# A nanobody on the surface of an NYN domain

The surface this nanobody covers belongs to an NYN domain-containing protein from an Acidimicrobiales bacterium. It consists of hydrophobic strand residues bordered by helices and loops that carry several arginines.

Target sequence: MPADRFVIVDADMLAGWRRPTSSLDQLHDAVGQLRRQEPDVGIAVVGDPALKWALPESEHDRLELDITSRSIVFAPAGTVGGHKGFISRCVETARDRGLSPVVLSDQAIPGAPLIRVRRDMAGQWVFDLDTVVTTTAAAVAAADAASHGGHHRRRGRR

Starting nanobody: QVQLQESGGGLVQPGGSLRLSCAASGLNFDKYRMGWFRQAPGKEREFVAMINGFFGNTDYADSVKGRFTISRDNGKNTVYLQMDSLKPEDTAVYYCAAAKLDNGLFSYPENIDSWGQGTQVTVSS

All structures and binding effects here are computational predictions, with no experimental measurements behind them. Numbering runs sequentially along each chain rather than following an antibody scheme. Every mutation is in the binder, and each mutant is compared with the parent sequence, meaning the best design up to that point.

## CDR2 and the hydrophobic patch

Asn28Lys/Phe54Tyr ranks far worse. In the parent sequence, binder Phe54 rests against target Phe6, Cys90, Thr93, Ala94 and Leu99, while binder Asn28 only grazes Leu99. Tyrosine's hydroxyl may fit poorly in these largely nonpolar surroundings, but the mutant has no reliable pose and the lysine could also be responsible.

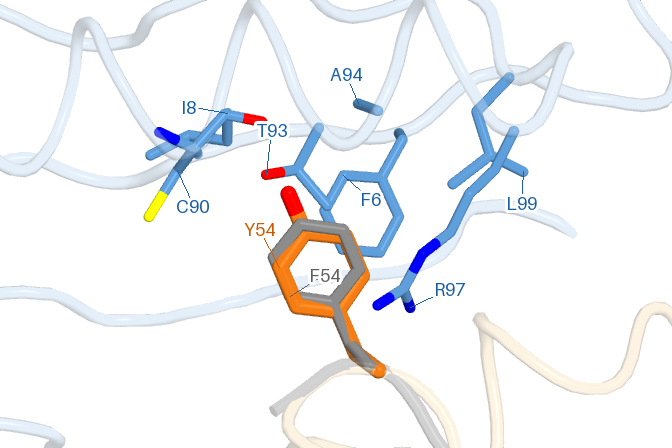
Phe54Tyr overlaid on the parent pose near target Phe6, Cys90 and Leu99, with the old side chain gray, the new one orange and target residues blue. Each close-up shows one of several predicted models, with close polar atoms joined by dashes; the text goes by what most predictions agree on, which may be fewer bonds.

Asn52Leu/Phe54Glu also ranks far worse, and its placement is uncertain. Binder Asn52 has only a marginal contact with target Arg70 to lose. The likelier problem is the glutamate, since burying a charge where a ring sat means stripping away its water.

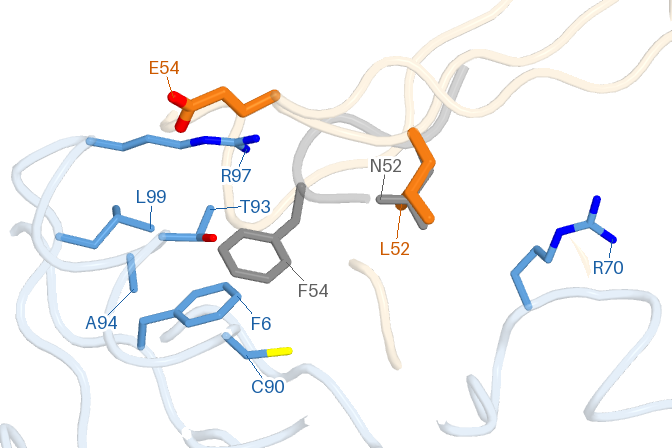
Phe54Glu/Asn52Leu overlaid on the parent pose, with target Phe6, Arg70 and Cys90.

With Asn57Phe/Lys100Arg, the design ranks far better, and this becomes the parent sequence. In CDR2, Phe57 keeps the asparagine's contact with target Arg70 and adds Val73. In CDR3, Lys100 hydrogen-bonded to the backbone of target Pro39; Arg100 instead bonds to the backbones of Arg35, Glu38 and Val41 and lies against Arg35 and Pro39. Both the broader ring and arginine's extra hydrogen-bond donors may help, although their effects cannot be separated.

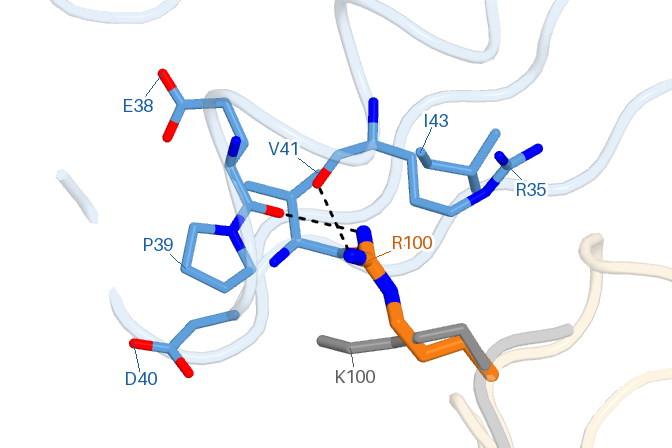
Lys100Arg beside target Arg35, Glu38, Pro39 and Val41.

Phe55Met/Arg100Tyr ranks far worse, with no dependable pose. The parent's Phe55 covers target Ala44, Val73, Phe86 and Cys90. Methionine is hydrophobic but lacks that flat, rigid face, and tyrosine is unlikely to reproduce the arginine's backbone bonds.

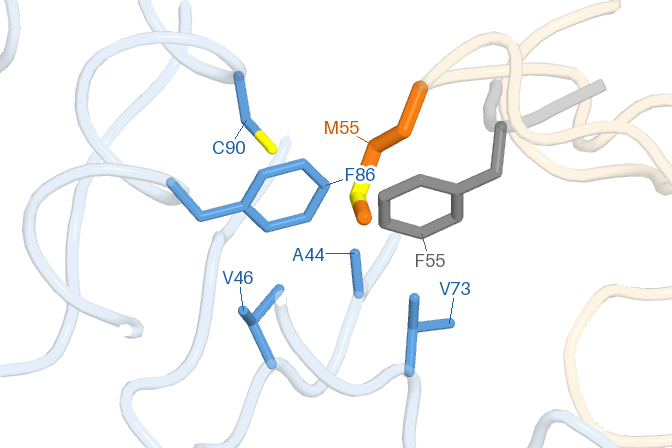
Phe55Met with target Ala44, Val73, Phe86 and Cys90.

The mutant Asn28Thr/Phe55Asp likewise ranks far worse and cannot be placed confidently. Binder Asn28 hydrogen-bonds to target Asp4 in the current parent, so that bond is at risk. Probably more serious is putting a short, charged side chain on Phe55's nonpolar site.

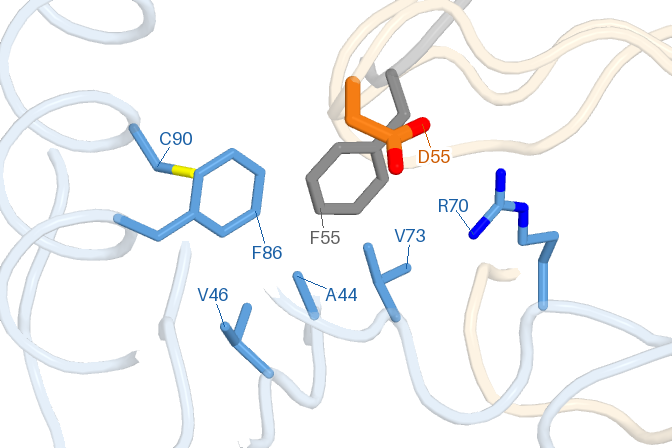
Phe55Asp near target Ala44, Val73 and Phe86.

Asp30Ile/Phe54Trp/Gly104Ala ranks far worse. Isoleucine cannot make binder Asp30's salt bridge to target Arg97, tryptophan may crowd Phe54's site, and alanine could disturb the CDR3 backbone where Gly104 bonds to target Ser71. Without a trustworthy pose, all of these explanations remain open.

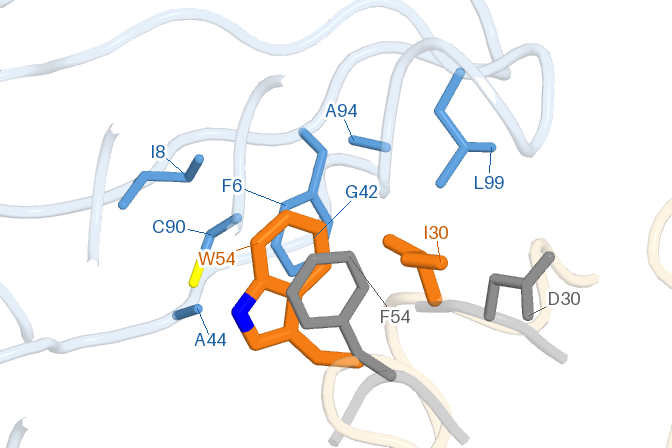
Phe54Trp/Asp30Ile with target Phe6, Cys90, Ala94 and Leu99.

Phe54Trp/Arg100Gly ranks far worse too, again without a settled pose. The result is consistent with tryptophan being too bulky beside target Phe6 and Cys90, but glycine simultaneously removes the side chain that grips the target's Arg35–Val41 stretch.

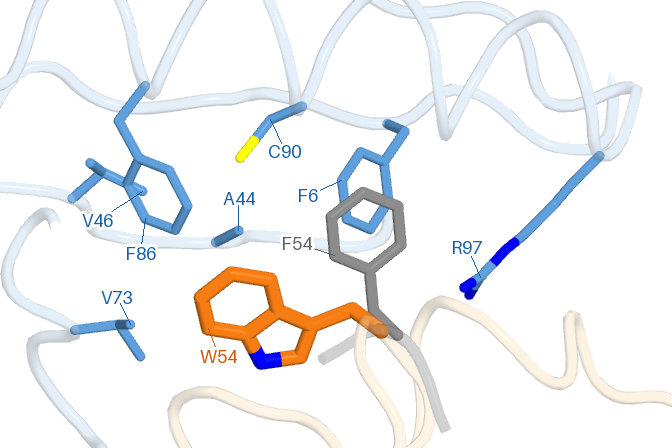
Phe54Trp overlaid on the parent pose, near target Phe6, Phe86 and Cys90.

## CDR3, CDR1 and the region around target Arg35

Tyr32Leu/Leu101Thr/Leu105Gln ranks far worse, and the binder shifts position. The parent's Leu101 touches target Phe6, and its Leu105 lies on Leu65, Thr68 and Ser69. Thr101 merely brushes target Arg36 and Pro39, and Gln105 makes no lasting contact. Position 32 loses its faint touch on target Pro39. The leucines plausibly help hold CDR3 in place through nonpolar packing.

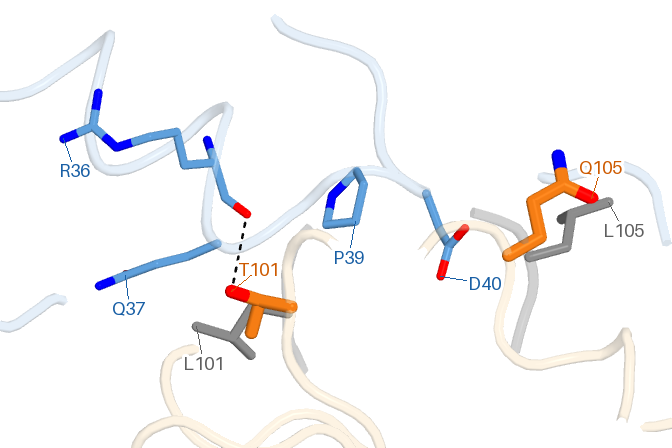
Leu101Thr/Leu105Gln near target Arg36 and Pro39, with the parent binder overlaid on the new pose.

For Arg100Gly/Asn103Gly/Gly104Asn, the ranking is far worse. Arg100's backbone bonds to the target disappear, as do binder Asn103's packing on target Arg35 and Gly104's bond to target Ser71. Binder Leu101 gains a backbone bond with target Ile43, apparently too little to compensate. The added glycines may also loosen the loop.

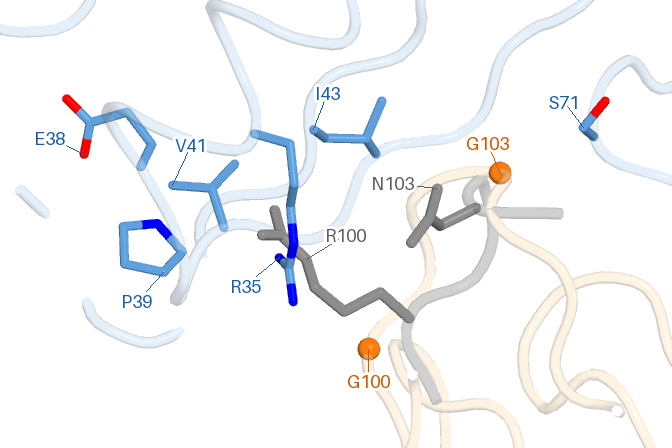
Arg100Gly/Asn103Gly with target Arg35, Glu38, Val41 and Ser71.

Lys31Phe/Asp102Glu/Asn103Ser ranks better and is carried forward. In CDR1, Phe31 retains the lysine's contacts with target Asp4, Phe6 and Gly42 and adds Val41, giving up Leu99 and a bond to the Asp40 backbone. Glu102 keeps the salt bridge to target Arg35 and the contact with Ile43, and now reaches Val31, perhaps through its extra length. Ser103 hydrogen-bonds to target Arg35, and binder Asp113 forms a salt bridge with it. Together these changes seem to outweigh some lost Arg100 bonds.

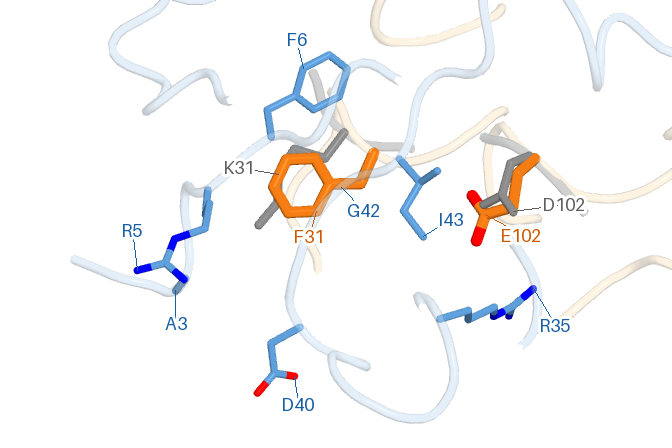
Lys31Phe/Asp102Glu among target Phe6, Arg35, Gly42 and Ile43.

Leu101Trp/Gly104Asn ranks far worse. Trp101 leaves target Phe6 for Val31, Arg35, Val45 and Ser71, while position 104 still just skims target Ser69. Binder Glu102 loses its packing on target Val31 and Ile43, and binder Gly53 loses its bond to target Arg97. The large ring seems to compete with its neighbour for space, so its new contacts may come at the expense of existing ones.

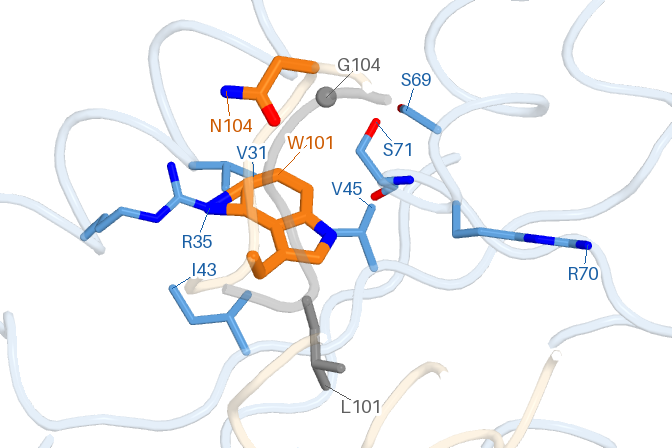
Leu101Trp/Gly104Asn with target Val31, Arg35, Val45 and Ser71.

Phe31Leu/Phe57Gln ranks worse. Leu31 keeps target Phe6 and Gly42 and picks up Leu99, but no longer covers Asp4 or Val41. Gln57 touches target Arg70 without reaching Val73, much as the original asparagine did. This suggests that at least one of the two rings supplies useful surface.

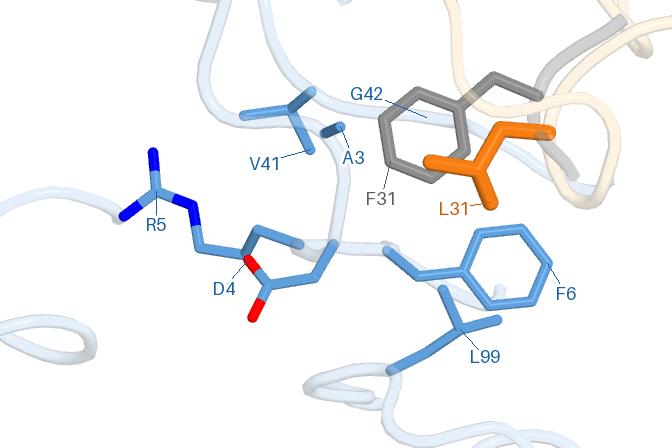
Phe31Leu beside target Asp4, Phe6, Val41 and Leu99.

Glu102Asp/Ser103Pro ranks far worse. Asp102 preserves the salt bridge to target Arg35 but loses Val31 and Ile43. Pro103 trades the serine's hydrogen bond for contact with target His28, and binder Asp113's salt bridge goes too. Aspartate did pack here in earlier parents, so proline's constraint on the backbone may be much of the cause.

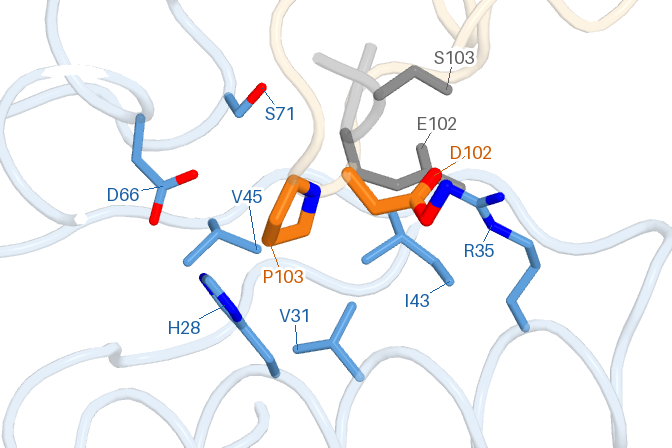
Glu102Asp/Ser103Pro near target His28, Val31, Arg35 and Ile43.

## CDR1, CDR2 and the helix bearing target Arg97

Asp30Leu/Phe55Arg/Leu105Asn ranks far worse and yields no convincing pose. It removes the acid paired with target Arg97, puts a charge against target Val73 and Phe86, and replaces the leucine lying on target Thr68 and Ser69. Any of these could be costly.

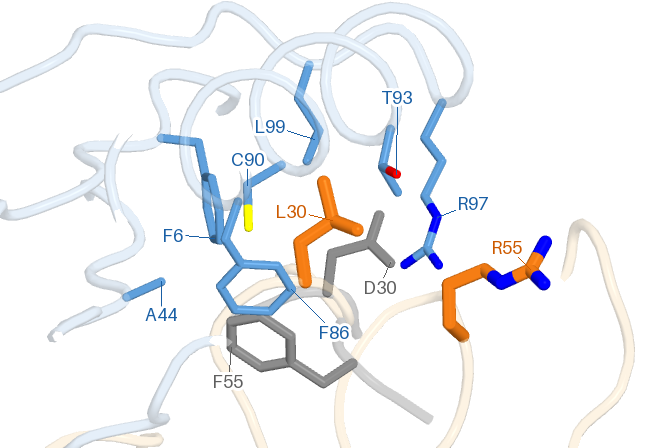
Phe55Arg/Asp30Leu overlaid on the parent pose, with target Phe86, Cys90 and Arg97.

Phe55Asn/Ser103Val also ranks far worse. Asn55 has no persistent contact with the target, and Val103 leans on target Arg35 without serine's hydrogen bond. Binder Phe54 also loses target Cys90, and binder Phe57 loses Val73, suggesting that Phe55 helps seat the rings on either side of it.

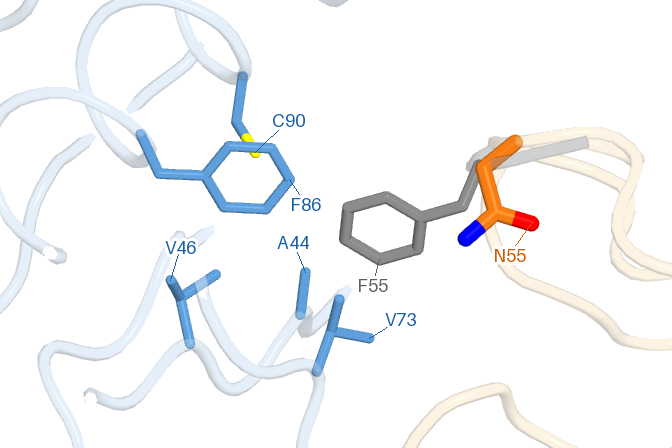
Phe55Asn with target Ala44, Val73, Phe86 and Cys90.

Phe29Ile/Arg33Lys ranks better and becomes the parent sequence. Neither residue at position 29 touches the target consistently, and Lys33 bonds to the backbone of target Ser69 just as arginine did. Binder Phe31 gains target Leu99, while Ser103 and Asp113 lose their links to target Arg35. These contacts do not clearly explain the improvement.

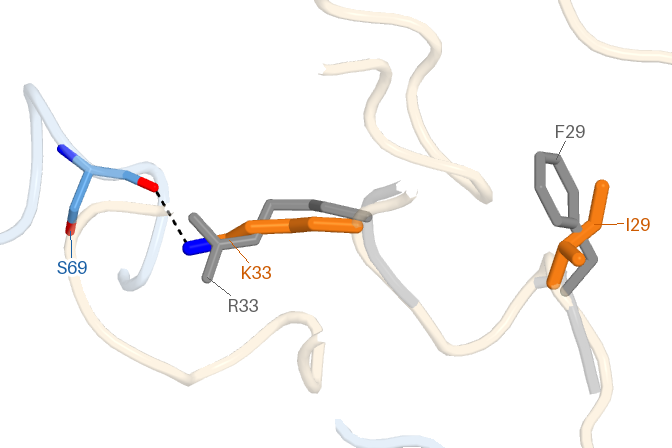
Arg33Lys/Phe29Ile, shown with target Ser69.

Finally, Asn28Phe/Gly53Ala/Phe54Ile ranks worse. Phe28 turns a glancing contact with target Leu99 into packing that also spans Pro2, Ala3 and Asp4. However, Ile54 retains only target Phe6 and Thr93, and positions 53 and 54 both lose their backbone bonds to target Arg97. New contacts at the rim, including a salt bridge from binder Asp59 to target Arg70, apparently cannot make up for the poorer CDR2 fit.

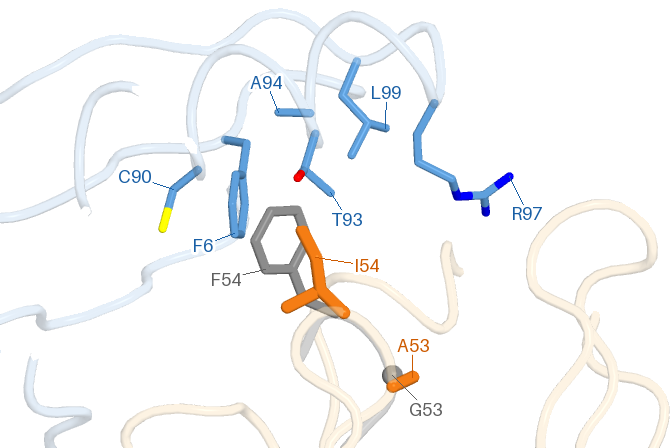
Phe54Ile/Gly53Ala near target Phe6, Cys90, Thr93 and Arg97.

## The whole interface

The best design overall carries Phe29Ile/Lys31Phe/Arg33Lys/Asn57Phe/Lys100Arg/Asp102Glu/Asn103Ser. It ranks far better than the starting nanobody, and its interface is predicted with confidence.

Final sequence: QVQLQESGGGLVQPGGSLRLSCAASGLNIDFYKMGWFRQAPGKEREFVAMINGFFGFTDYADSVKGRFTISRDNGKNTVYLQMDSLKPEDTAVYYCAAARLESGLFSYPENIDSWGQGTQVTVSS

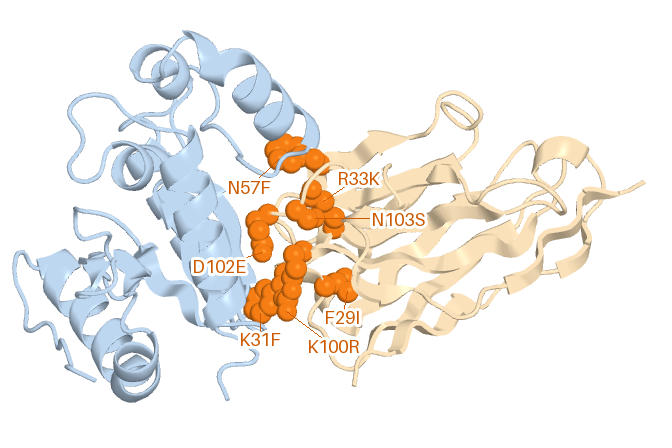
The final complex, with the target pale blue, the binder pale orange and side chains that differ from the start as orange spheres.

The predictions favor phenylalanine at binder positions 54 and 55, covering the target patch around Phe6, Val73, Phe86 and Cys90. Every mutant replacing either ranks worse, though always alongside other mutations. Phenylalanines at 31 and 57 extend this packing, and binder Leu101 and Leu105 add contacts with target Phe6 and with Thr68 and Ser69, respectively.

Around this core, the models favor acids facing the target's arginines: binder Asp30 for Arg97 and Glu102 for Arg35. Binder Arg100 and Lys33 donate hydrogen bonds to the target backbone, while the backbone at binder positions 53 and 54 bonds to target Arg97.

The predictions argue against charged or polar replacements for the CDR2 rings, tryptophan at 54 or 101, proline at 103, and removing the side chain at 100. Since no mutation is tested alone, these preferences are inferences from combinations.